Researcher: The binder covers a largely helical surface, with lysines, tyrosines and leucines, on an ACB domain-containing protein from Mucorales.

The target is: MSAIPSHVSERYINSRYNKALNIVQHLSASSSVQPTKEEKLELYALYKQVSHGNVNTPRPGMFDLVGKAKWDAWKNQESMAAIEAKYRYVDLLLRVASEVSVIKGFFD

The starting nanobody, numbered sequentially along its chain, is: EVQLVESGGGLVQAGGSLRLSCAASGSIDDILLMGWYRQAPGKQRVVVASIKDNGSTYYSNSVKGRFTISRDNAKNTVYLQMNSLKPEDTAVYYCWLLDELLNSYWGQGTQVTVSS

Predicted starting complex, target first:
């Protein structure tokens, strides 16, 4: 079941996703507003689903806690279509940046 | 903990060249982006160039055509070849790394001084 509204085109979603990737880099380098650890994992997982599709590596071993968290987050996105993952990435970034009105303006 | 070690800075005459290196070490997972920022005295730190894990590059307008960024993924190392250097390139150059979890790491900086 897609979260994408029926009136939204793939071209629109792709354009917003590309803008979101650039904005995330700027936020990471220079902004006081940062995602939580959980939000970073979800952004990572959606990015991986877009870029690499379903998880395709073995789950990391006992002592790699960060690697297991990343793998589990990516696995949780399994079978999500790339266009759906792009839409959800932008939606999550906007929720993270809810107090930064200029970021919302970049998507309008 | 991630550590970034810059090298290759120094004093060079205008028109000369320098190559900066930055090696990432420590508890690095996958790197999304590596790049270089610079800060001239009394100025804000600004982007110079960056390179993504897929090889895509970005250059600020002030360095396009003169600087080349490249990356050795096996060594987690990024390079900045700086040609045709100008006095206005004088700054502290900082290596920057963004990992796949959007954690940002900075080097201590390396001084580049371009004299006429």

Modeller: All structures and outcomes here are computed, with nothing measured in an assay. Each mutant is compared with the reference, the best design so far.

Researcher: Is the mutant with D to E at position 29 and L to I at 102 a worse binder?

Modeller: Yes, it is predicted to be worse. Binder D29 forms a salt bridge with target K70, and CDR3's L102 packs against target V24 and K40. The mutant has no reliable placement, leaving the cause open.

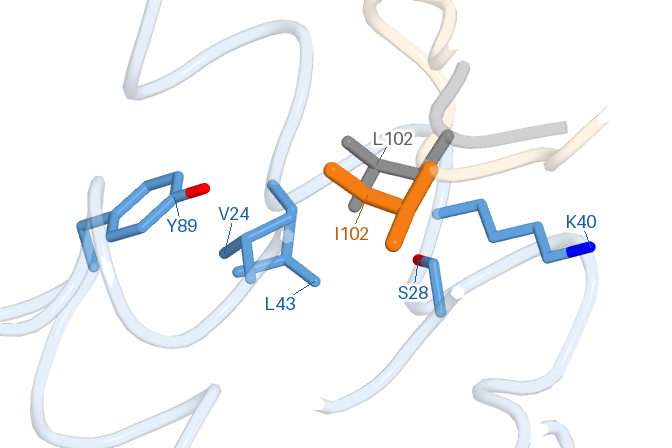
L to I at 102 near target V24 and K40, with old side chains gray, new ones orange and target residues blue. These views use one predicted model apiece and draw its polar contacts as dashes; the text counts only contacts that most of the models share.

Researcher: With L to M at position 101, is the complex more or less stable?

Modeller: More stable, as modelled, so this becomes the reference. Methionine keeps leucine's contacts with target L41, Y44 and K70 and adds K40, although binder E100 loses its salt bridge to K70. A longer, flexible chain may fit better along the lysines' hydrocarbon stems.

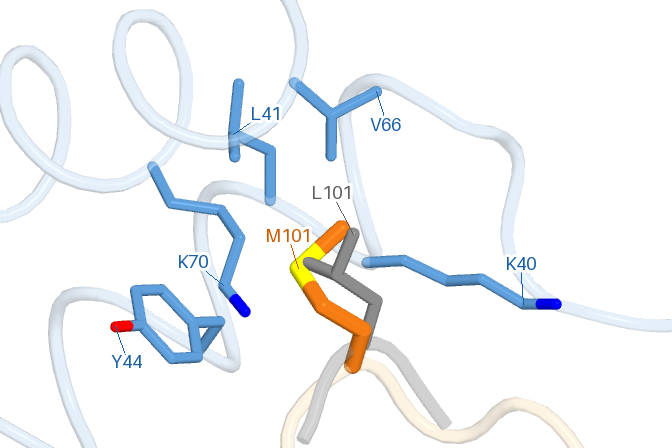
L to M at 101 among target K40, L41, Y44 and K70.

Researcher: Are L to V at position 33 and S to M at 104 likely to make it stickier?

Modeller: No, likely far less sticky. Binder L33 rests on target Q25, while S104 grazes target S28. No dependable complex emerges to explain the loss.

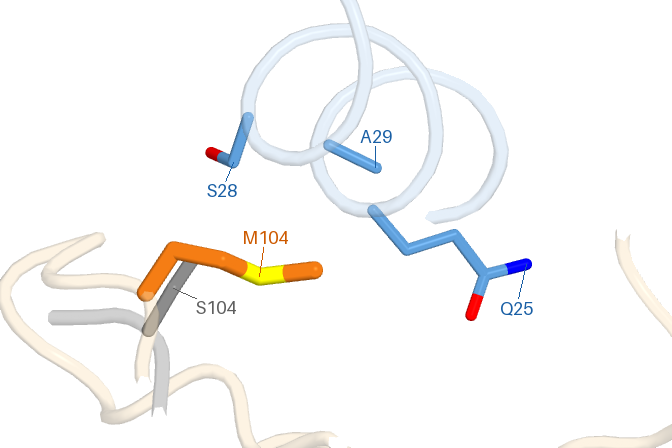
S to M at 104 near target Q25, S28 and A29.

Researcher: Would M to A at position 101 strengthen the grip?

Modeller: No, the predicted grip weakens greatly, and the binder's placement becomes uncertain. Alanine presumably cannot fill the space between target K40, L41, Y44 and K70.

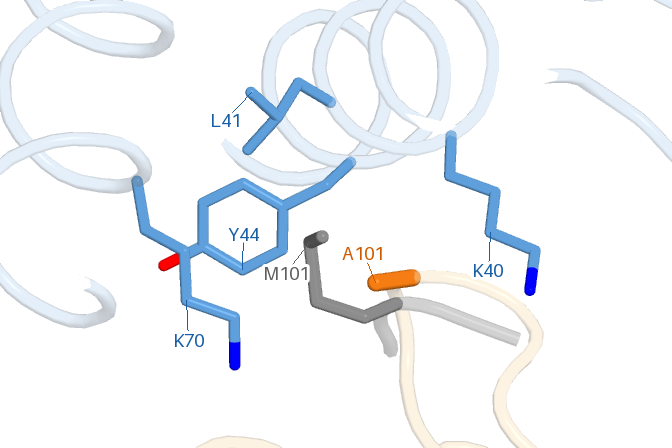
M to A at 101 among target K40, L41, Y44 and K70.

Researcher: Do K to L at position 52 and S to Q at 104 make binding worse?

Modeller: Yes, in the prediction. Binder Q104 now packs against target S28, but position 52 in CDR2 gives up its hydrogen bond to target N22 and finds no lasting partner, which may outweigh that.

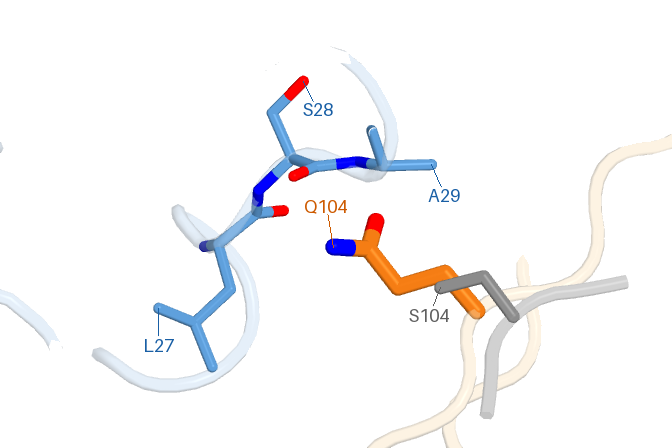
S to Q at 104 beside target L27, S28 and A29.

Researcher: How stable is the complex with D to P at position 30 and E to D at 100?

Modeller: Far less stable, as computed, with no trustworthy arrangement. In the reference, binder D30 pairs with target K48 and K70, and E100 with K48. Removing one acid and shortening the other may undo this pairing.

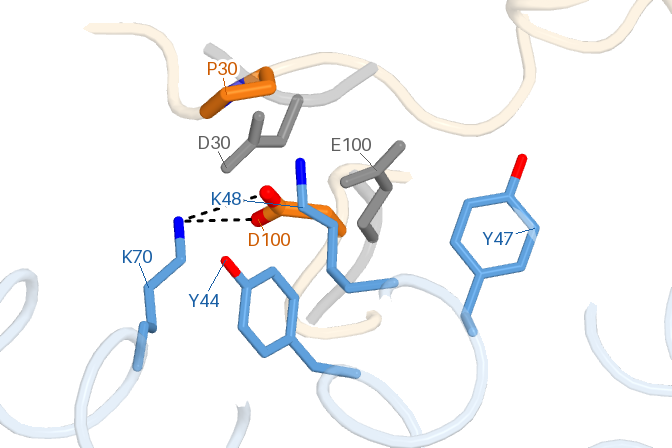
E to D at 100 and D to P at 30 near target K48 and K70.

Researcher: Is it stickier with D to P at position 30 and L to V at 102?

Modeller: No, likely far less sticky, and its position is unresolved. The binder again loses an acid, while valine offers less reach toward target V24.

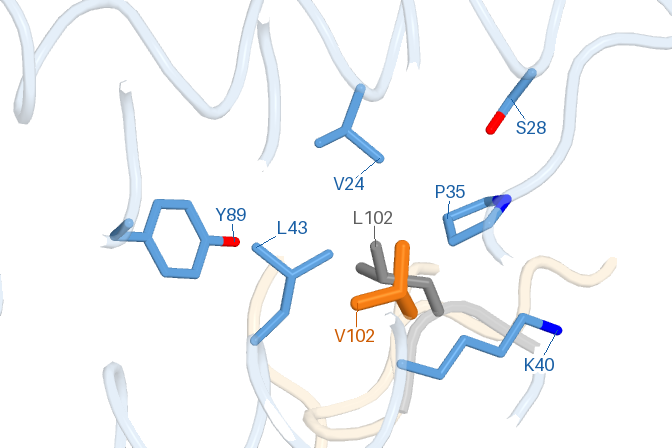
L to V at 102 near target V24, K40 and L43.

Researcher: Would D to L at position 30 and L to P at 33 tighten the grip?

Modeller: No, the predicted grip is far weaker, with no convincing placement. Leucine cannot form salt bridges with the target lysines, and proline may distort CDR1 beside target Q25.

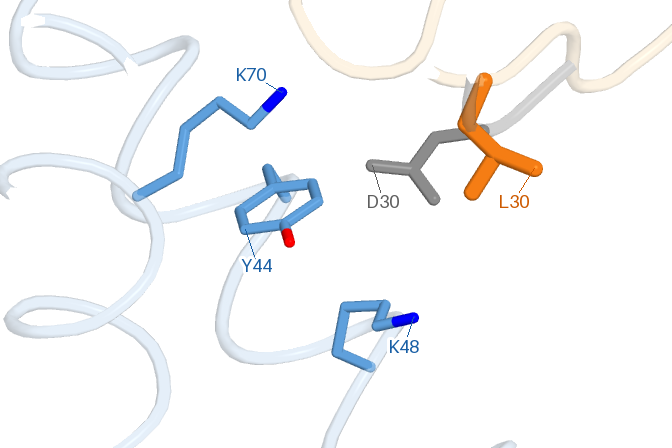
D to L at 30 near target Y44, K48 and K70.

Researcher: Is the mutant with L to K at position 32 and L to F at 102 worse?

Modeller: Yes, far worse by prediction, and it settles nowhere reliably. These leucines cover target Y47 and V24 respectively, where charge or a bulky ring may fit poorly.

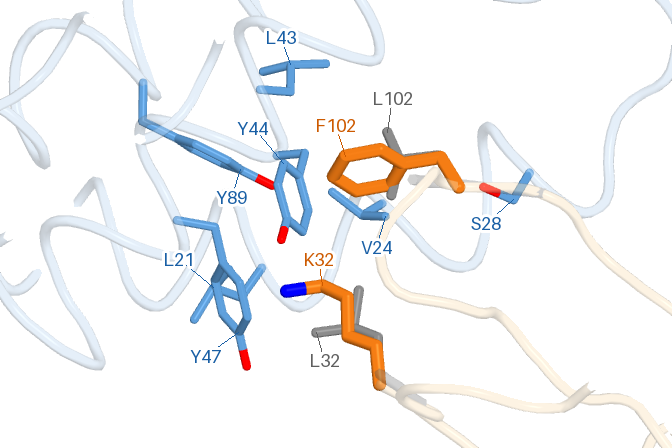
L to F at 102 and L to K at 32 near target V24 and Y47.

Researcher: What happens to stability with Y to F at position 58 and M to E at 101?

Modeller: It is expected to fall sharply, leaving no credible complex. Binder Y58 only brushes target Q25, so the likelier cause is charge replacing methionine against target L41 and Y44.

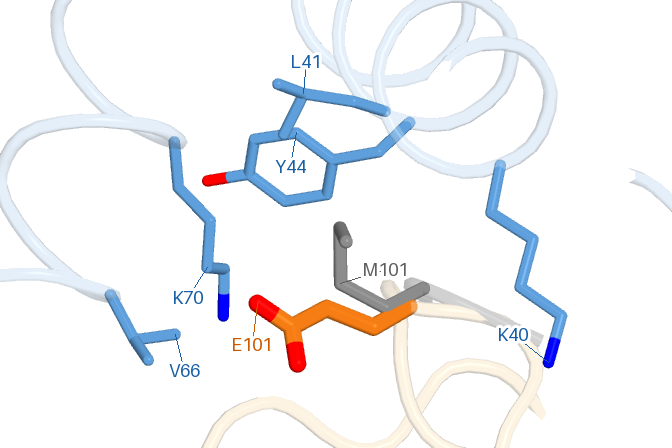
M to E at 101 among target K40, L41, Y44 and K70.

Researcher: Do D to V at position 29 and D to S at 30 make it stickier?

Modeller: No, likely far less sticky, with uncertain placement. Binder D29 hardly meets target K70 in this reference, so losing D30's salt bridges plausibly matters more.

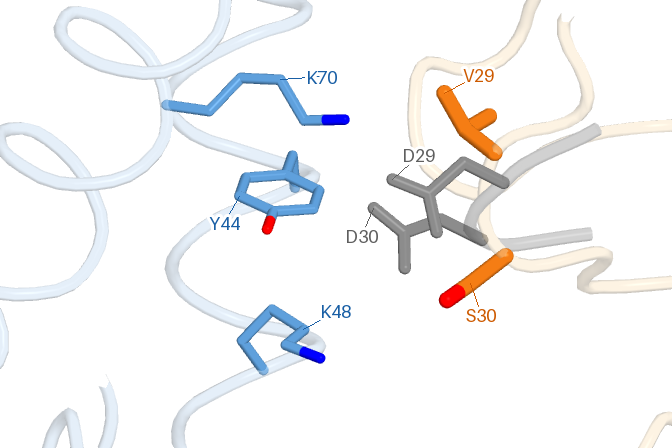
D to S at 30 and D to V at 29 near target K48 and K70.

Researcher: Would N to E at position 103 strengthen the grip?

Modeller: No, predicted binding stays roughly level, and the reference stands. A hydrogen bond to target K40 becomes a salt bridge, perhaps offset by the cost of pulling charges away from water.

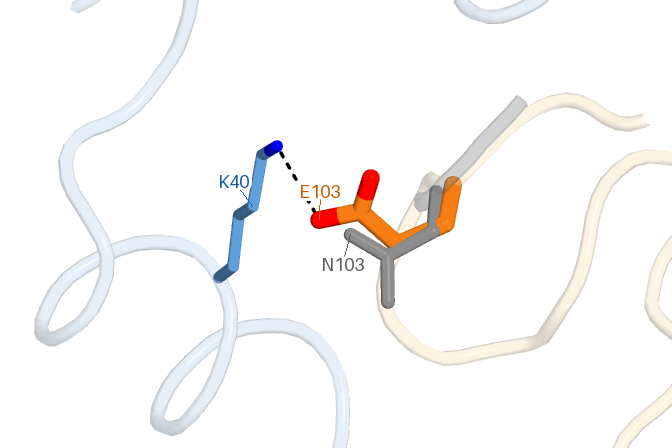
N to E at 103 beside target K40.

Researcher: Is the mutant with L to T at position 33 and K to L at 52 worse?

Modeller: No, it is predicted to be far better and becomes the reference. Binder T33 still packs on target Q25 and adds a hydrogen bond through its hydroxyl. L52 trades the bond to target N22 for packing on Q25 and Y47, while binder Y37 and W96 gain target H26. L52 found no partner earlier, so its fit may depend on its neighbours.

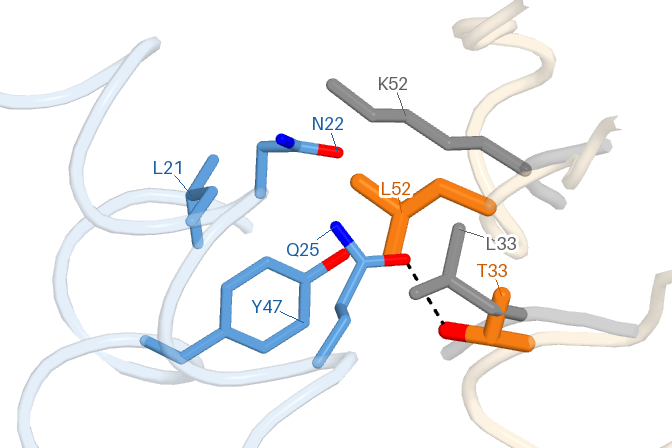
K to L at 52 and L to T at 33 near target N22, Q25 and Y47.

Researcher: Is the complex more or less stable with L to V at position 32?

Modeller: Far less stable, as modelled. Valine still touches target Y47, so the contacts alone don't explain it; the shorter chain may cover the ring less well.

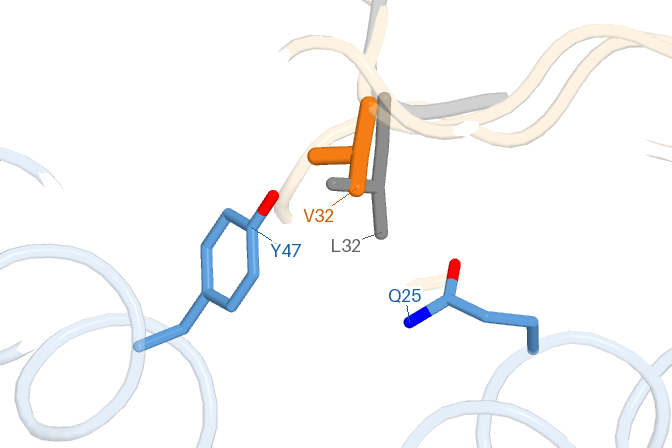
L to V at 32 near target Q25 and Y47.

Researcher: Are L to R at position 32 and E to R at 100 likely to make it stickier?

Modeller: No, likely far less sticky. Binder R32 keeps target Y47 and bonds to L21's backbone, but R100 loses the salt bridges to target K48 and K70 and probably repels K48. Binder T33's hydrogen bond also disappears.

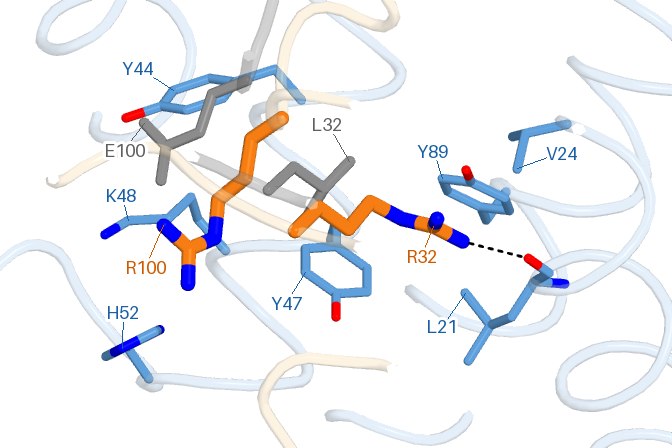
E to R at 100 and L to R at 32 near target L21, Y47 and K48.

Researcher: Would D to K at position 29 and L to Y at 52 strengthen the grip?

Modeller: No, the predicted grip weakens. Position 29 has no lasting contact either way. Binder Y52 leaves target Q25 and Y47 for L21, and T33's hydrogen bond and packing on target H26 are lost, suggesting that the ring displaces its neighbours.

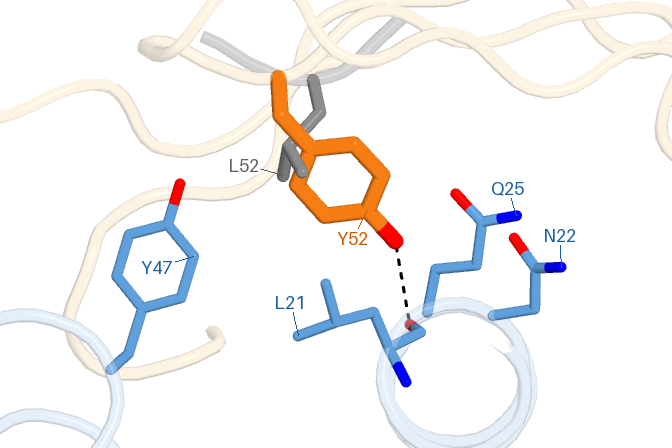
L to Y at 52 near target L21, Q25 and Y47.

Researcher: Do D to E at position 53 and E to D at 100 make binding worse?

Modeller: Yes, as computed. Binder E53 preserves the hydrogen bond to target Y47, but D100 keeps its bridge to target K70 while losing K48, perhaps through shorter reach. Packing on target H26 also goes.

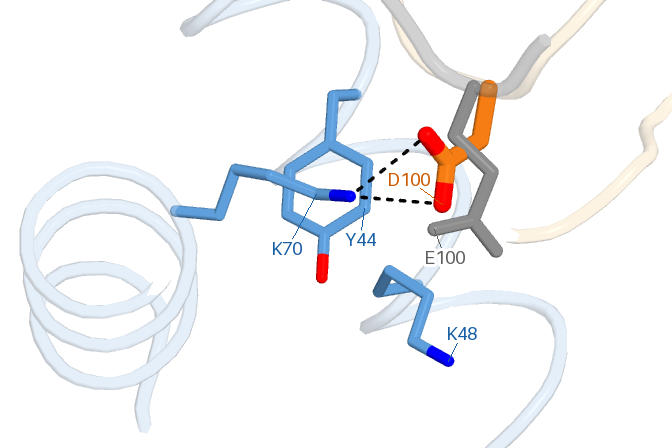
E to D at 100 near target Y44, K48 and K70.

Researcher: With S to K at position 104, is the complex more or less stable?

Modeller: About equally stable in the prediction, so the reference stands. A hydrogen bond to target S28 gives way to one with target L27's backbone, apparently an even exchange.

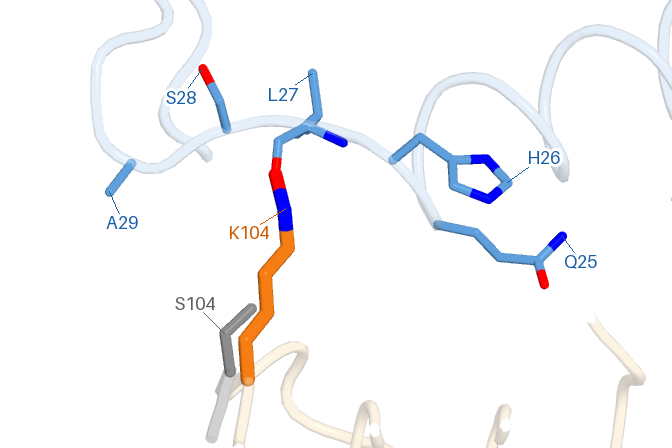
S to K at 104 near target L27 and S28.

Researcher: Is it stickier with N to T at position 54 and Y to N at 58?

Modeller: Yes, likely stickier, and both are kept. Binder N58 hydrogen-bonds to target N22, where tyrosine only packed, while T54 skims target Y47 and S51. Matching amides may help, though neither mutation is tested alone.

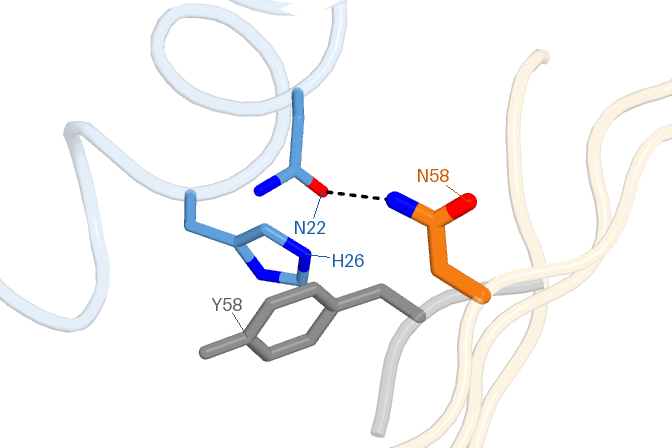
Y to N at 58 near target N22 and H26.

Researcher: Which design is best overall, and what does this target want?

Modeller: That last mutant, carrying T33, L52, T54, N58 and M101, has a confidently modelled interface and is predicted to bind far better than the start.

Its sequence is: EVQLVESGGGLVQAGGSLRLSCAASGSIDDILTMGWYRQAPGKQRVVVASILDTGSTNYSNSVKGRFTISRDNAKNTVYLQMNSLKPEDTAVYYCWLLDEMLNSYWGQGTQVTVSS

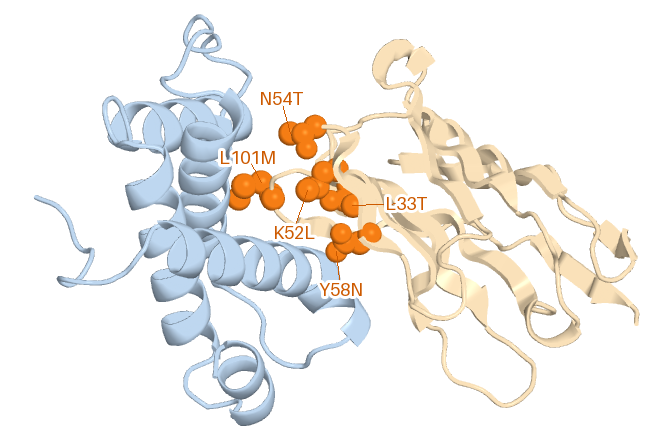
The final complex, with the target pale blue, the binder pale orange and side chains changed from the start as orange spheres.

Modeller: The predictions favor a long hydrophobic side chain at binder position 101, against target K40, L41 and K70, and leucine at 32, against target Y47. Mutations made in pairs give less direct support for leucine at 102, acids at 30 and 100 near target K48 and K70, T33 with L52 around target Q25, and N58 facing target N22. Framework Y37 and W106 add cover over target H26 and A29, while positions 103 and 104 tolerate the single polar swaps tried. The predictions argue against shrinking 32 or 101 and, more tentatively, against shortening E100, reversing its charge or putting proline in CDR1.